# Tuning a nanobody against a DUF3806 domain-containing protein

The starting design is a 116-residue nanobody that sits on a helical, largely acidic surface of a DUF3806 domain-containing protein from Planctomycetia.

Target sequence: MMAKPTKLVRDDAYEEMGAAYQCILLDRLDGVLKEHGVDDPTAREEIGRGFLAAMGNFHDQGWFKAEADGARLYPLLGFSTEFLNTDTAPDAIGDVYVPSESFSFHEYAFGCADAYFSGDPAGRIETGGFAMDDDDEED

Starting nanobody: QLQLVESGGGLVQAGGSLRLSCTASGSANQMGWFRQGPGKEREFVAVINVKTGKTYYVDSVKGRFTISRDNAKNTLYLQMNSLKSEDTAVYYCAAYTNERFFRRYWGKGTRVTVSS

Predicted starting complex, target first:
Amino acid sequence: MMAKPTKLVRDDAYEEMGAAYQCILLDRLDGVLKEHGVDDPTAREEIGRGFLAAMGNFHDQGWFKAEADGARLYPLLGFSTEFLNTDTAPDAIGDVYVPSESFSFHEYAFGCADAYFSGDPAGRIETGGFAMDDDDEED
Amino acid sequence: QLQLVESGGGLVQAGGSLRLSCTASGSANQMGWFRQGPGKEREFVAVINVKTGKTYYVDSVKGRFTISRDNAKNTLYLQMNSLKSEDTAVYYCAAYTNERFFRRYWGKGTRVTVSS
């Protein structure tokens, strides 16, 4: 398929995406806490749950001003199946999934946190990123 | 579709106790309680991991409320002691399923009124 026009999609599929993303946030935070010497798993869980709940409430109901006399900015967390890099036109990445009417970050946060910290397979999300494979890259 | 039916709400004097129940029509990975007070957003109260029995509570209810579950009856409980007027709310049972994808289900709610 060729590049498709970007459009925002309000779809119940977002529930899976939003829930998975919250588990990813916890995984990254848990890792950073371990790296910085927070070795008590109970302490990491309390911190993780608190952060996720606070950020979830902010995404659901919050706004901020980047400048004192600026407009109110409302967070809008979207997910795309297309990577937006420097070579990709922002108006050509196809569907961008945004929160459905049934989705609430703060209401999903507690189930997601429990799944993550209990070691439930549903709380373990496959992720990727930039990985340097020294065998395949000469420079 | 997972169905949740709450019961046990009512009018109680401050300092009193109530026990809420929630019967689920099927399996869940986590179950919990939320509440919505007059003019407020729905807020988290407590959650239990169905498999391990591990619990977590919002700070305002720690030491007063106890979440528990009867596996044989597929029933969730919330024991509420030392009730305060700020505990007045509609209490909702929630369940989370994690099979193919995350889904959250709500009950219809049961009203708790704490009078002074």

None of these binders has been made or tested, and all structures and binding effects are predicted. Residues are numbered sequentially along each chain, not by an antibody scheme.

The interface centers on target residues H106 to A115. Binder R42 and R104 form salt bridges with target E107, and binder Y96 hydrogen-bonds to its backbone. Binder F34 and F44 cover target F110, while binder Q30 and N49 hydrogen-bond to target D114. Farther out, binder K54 pairs with target E45. Each variant is compared with its parent, the best design so far.

1. The V47->Q variant is predicted to keep roughly the parent's affinity. Binder V47 only grazes target R49, whereas glutamine hydrogen-bonds to target R49 and the F110 backbone and rests against D114. However, binder Q30 loses its hydrogen bond to target D114, so the gains and the loss may cancel. The parent keeps V47.

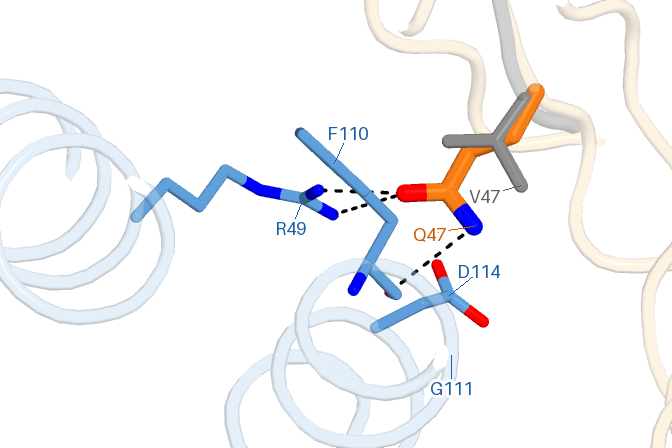
V47->Q near target R49, F110 and D114, with the old side chain gray, the new one orange and target residues blue. Each close-up shows one of several predicted models, with close polar atoms joined by dashes; some don't hold up in repeat predictions, and the text doesn't count them.

2. With N98->Y, predicted binding goes up. Binder N98 touches only target A122. The larger tyrosine also reaches target A115 and D120 and hydrogen-bonds to D114. Binder Q30 shifts its hydrogen bond from target D114 to the F110 backbone, and binder R104 loses its backbone bond to target Y108. The ring's broader coverage probably outweighs that loss. Y98 is carried forward.

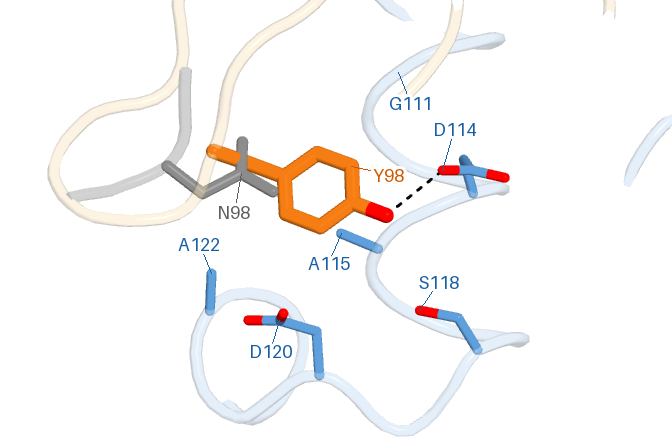
N98->Y beside target D114, A115, D120 and A122.

3. In the modelled complex, V50->T is an essentially affinity-neutral change. Neither valine nor the similarly sized threonine makes lasting contact with the target, so the added hydroxyl presumably has nothing there to engage. V50 stays.

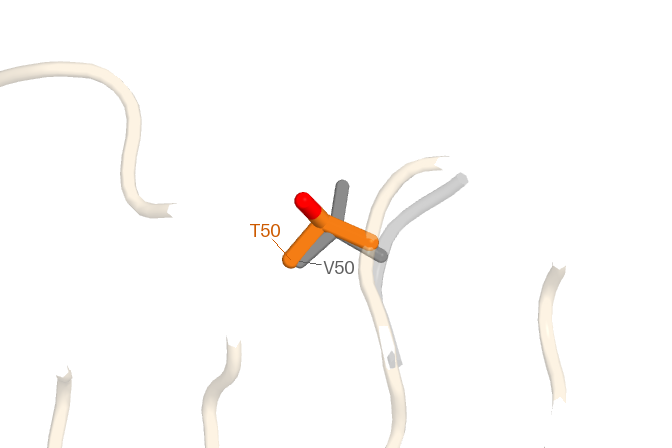
V50->T, with no target residue near enough to be drawn.

4. Following Q30->D, the complex shows severely impaired predicted binding. Binder Q30 hydrogen-bonds to the backbone of target F110 and lies against D114. The variant cannot be placed reliably, so its contacts are unknown. A plausible explanation is that aspartate cannot donate the same hydrogen bond and brings a negative charge close to target D114. The swap is dropped.

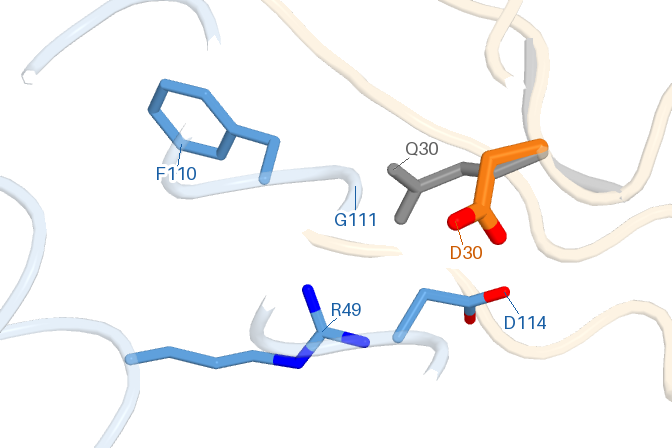
Q30->D laid onto the parent's pose, near target R49, F110, G111 and D114.

5. For this binder, Y96->I is expected to hinder binding. Binder Y96 lies over target G111 and hydrogen-bonds to the E107 backbone. Glycine leaves an open patch on a helix that a flat ring can cover. The variant's binding geometry is uncertain, but a short, branched side chain with no hydroxyl probably suits that patch poorly. Y96 is retained.

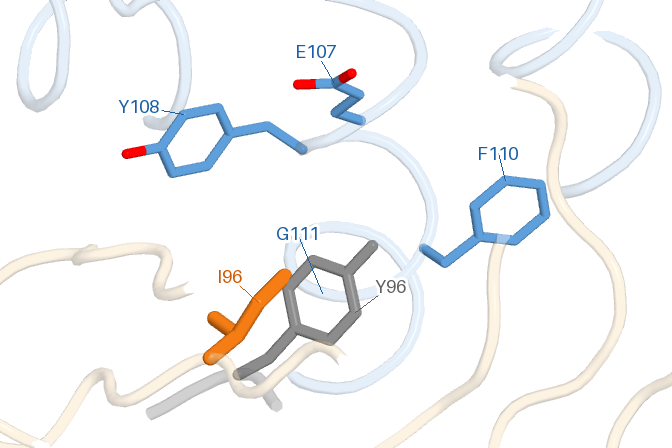
Y96->I beside target E107, Y108, F110 and G111.

6. By the model's reckoning, the Y96->N variant is a weaker binder than the parent. Again, no dependable arrangement emerges. Asparagine can donate hydrogen bonds, but it is probably too short to cover target G111 and reach the E107 backbone as tyrosine does. The parent is unchanged.

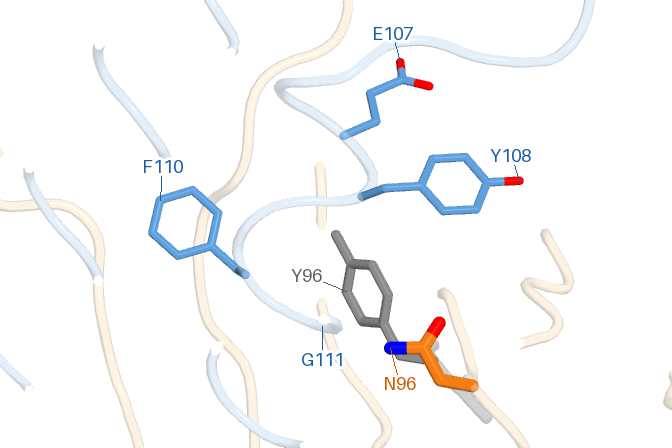
Y96->N beside target E107, Y108, F110 and G111.

7. The R104->I variant is predicted to gain affinity. Binder R104 forms a salt bridge with target E107, hydrogen-bonds to the S102 backbone and touches Y108. Isoleucine gives up those polar links, stays against target Y108 and adds a backbone hydrogen bond to it. Elsewhere, binder Q30 moves its hydrogen bond to the backbone of target G111, binder R103 settles against target E15, and binder Y98 loses its bond to target D114. A nonpolar side chain may suit the target's Y108 ring better, since a charged one pays heavily for shedding water. I104 joins the parent.

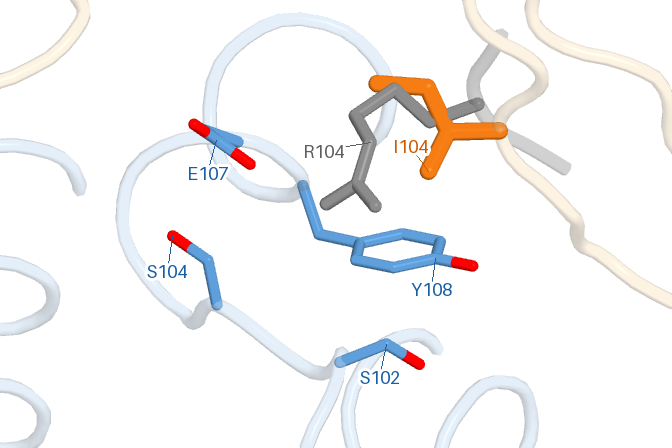
R104->I near target S102, S104, E107 and Y108.

8. With Y96->K, computed binding drops sharply. The variant has no trustworthy placement to compare with the tyrosine's contacts at target E107 and G111. A positive charge might seem to suit an acidic surface, but binder Y96 bonds to the target's backbone, and flexible lysine probably cannot replace its ring. The swap is discarded.

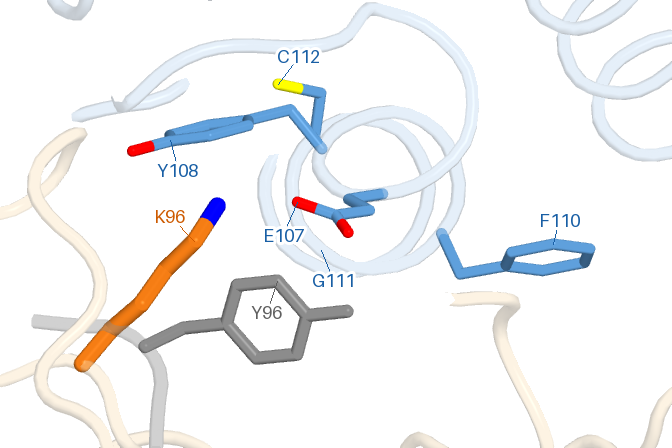
Y96->K beside target E107, Y108, F110, G111 and C112.

9. In the modelled complex, Q30->L is an affinity-enhancing change. Binder Q30 touches target G111 and D114 and hydrogen-bonds to the G111 backbone, whereas leucine only leans on D114. Binder Y98 now contacts target G111 and hydrogen-bonds to its backbone and to D114. Binder I104 loses its backbone bond to target Y108, and binder R103 eases off target E15. The benefit may be indirect, with leucine freeing polar partners for the tyrosine. L30 is carried forward.

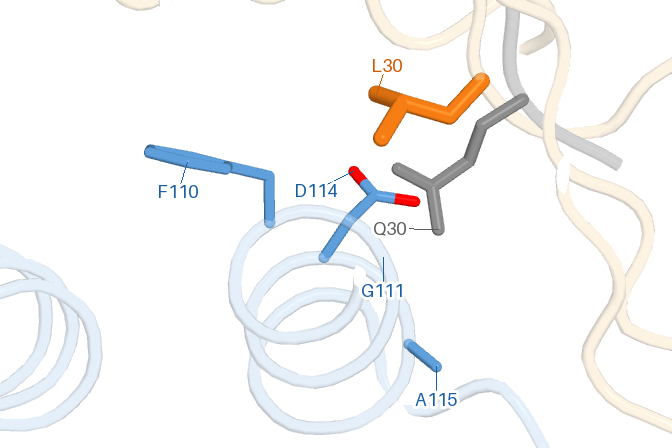
Q30->L near target F110, G111, D114 and A115.

10. Following the reversal I104->R, the complex shows impaired predicted binding. Binder I104 rests against target E107 and Y108. Arginine restores the salt bridge to target E107 and hydrogen bonds to S102 and Y108, but binder Y98 loses its hold on target G111, and binder N49 sits less snugly against target D114. Added polar contacts apparently do not make up for a poorer fit elsewhere. I104 stays.

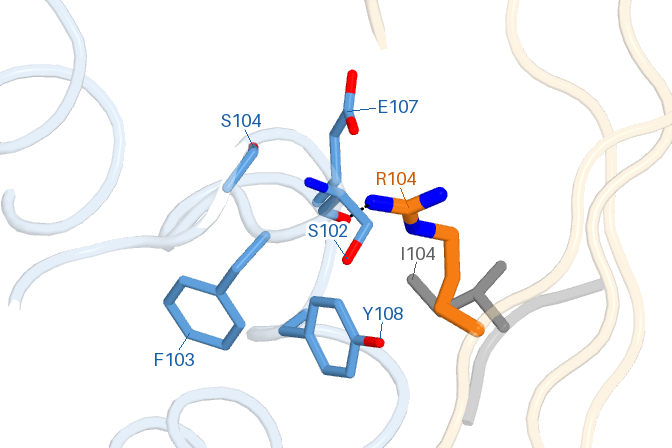
I104->R near target S102, E107 and Y108.

11. For this binder, K54->E is predicted to hinder binding. Binder K54 forms a salt bridge with target E45, and glutamate puts a like charge beside it instead. Turning attraction into repulsion is the likely cause, even though binder L30 gains contact with target F110. The parent keeps K54.

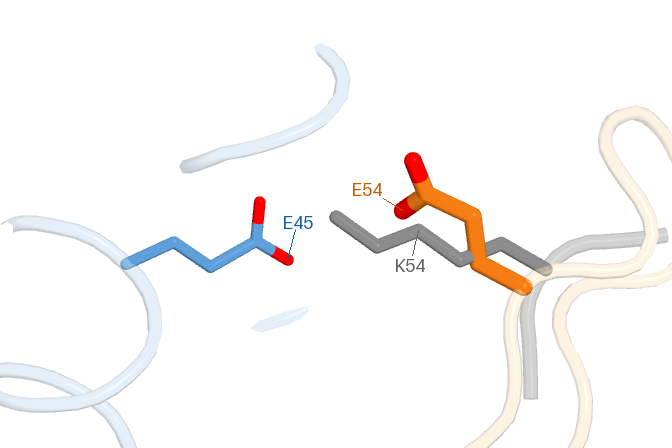
K54->E beside target E45.

12. By the model's reckoning, the Y96->E variant is a far weaker binder than the parent. Binder Y96 here covers target F110 and G111 and bonds to the E107 backbone. Glutamate merely brushes target Y108, G111 and C112. Losing the ring and its hydrogen bond while adding a negative charge near an acidic helix probably explains the large drop. Y96 remains.

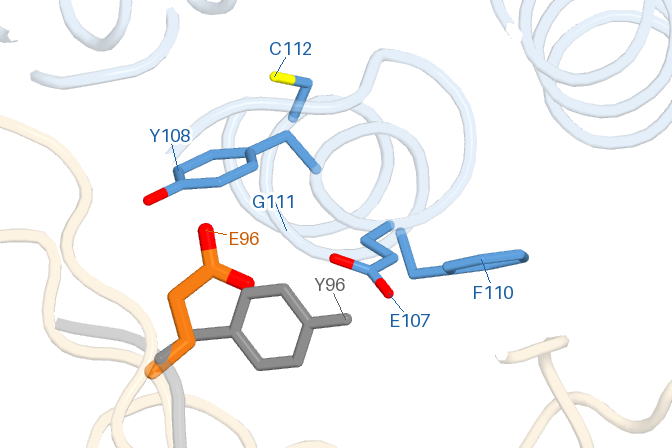
Y96->E beside target E107, Y108, F110, G111 and C112.

13. The N49->L variant is expected to lose a great deal of affinity. Binder N49 hydrogen-bonds to target D114, while leucine can only press against it. Binder K54 also switches from target E45 to E46, and binder Y98 loosens against target G111. Binder L30 and V47 gain contact with target F110, but depriving the target's D114 carboxylate of a donor probably costs much more. N49 is kept.

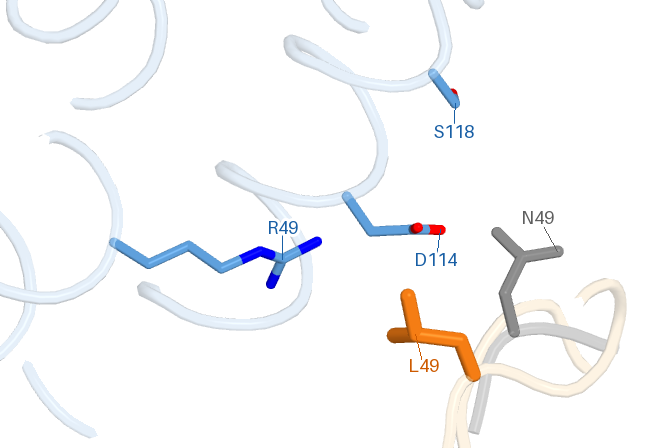
N49->L near target R49, D114 and S118.

14. With N29->K, predicted binding goes down. Binder N29 scarcely reaches target D114 and D120. Lysine forms a salt bridge with target D120, and binder Y56 gains a hydrogen bond to target E45. These contacts look favorable and do not explain the result. The parent keeps N29.

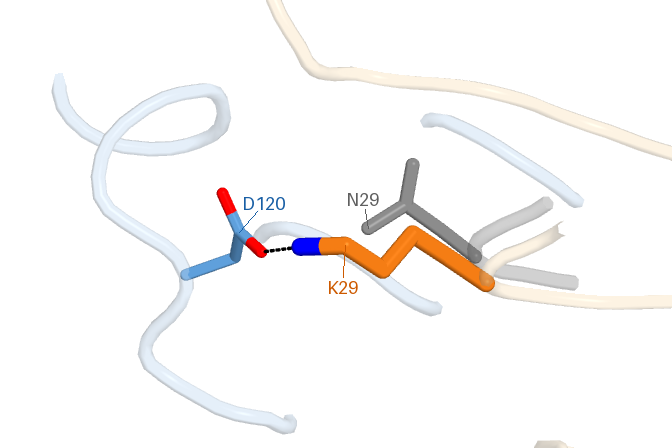
N29->K beside target D120.

15. In the modelled complex, F102->L enhances affinity. Binder F102 contacts target A19, Y108, G111, C112, A115 and A122. Leucine keeps only target Y108, G111 and C112, and binder Y98 sits less closely against target G111. The smaller side chain may fit with less strain, though the contacts alone do not account for the gain. L102 is adopted.

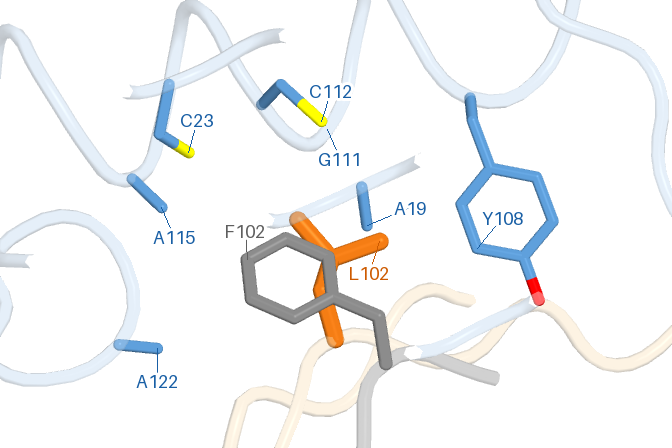
F102->L among target A19, Y108, G111, C112, A115 and A122.

The best design overall is Q30->L + N98->Y + F102->L + R104->I. It is predicted to bind far better than the starting nanobody, and its interface is modelled with confidence.

Final nanobody: QLQLVESGGGLVQAGGSLRLSCTASGSANLMGWFRQGPGKEREFVAVINVKTGKTYYVDSVKGRFTISRDNAKNTLYLQMNSLKSEDTAVYYCAAYTYERFLRIYWGKGTRVTVSS

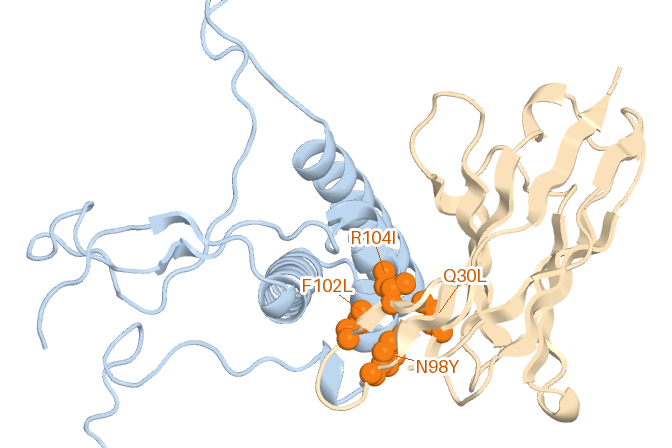
The whole final complex, with the target pale blue, the binder pale orange and the side chains that differ from the start as orange spheres.

Against this target, the predictions favor aromatic and aliphatic side chains along the target helix from E107 to A115, with hydrogen-bond donors for its backbone and for D114. Tyrosine suits binder positions 96 and 98, where it combines a flat surface with a donor, and asparagine at binder position 49 supplies another donor to target D114. Leucine is favored at binder positions 30 and 102, and isoleucine at 104, beside target Y108. Lysine at binder position 54 complements target E45. Binder F34, R42, F44, Y56 and W106 also engage target E107 or F110, although no variant tests them.

The predictions disfavor replacing binder Y96, especially with a charged residue, as well as an acid at binder position 30 or 54 and leucine at 49. They also argue against adding salt bridges for their own sake: binder K29 and R104 each form one, yet both lower predicted binding.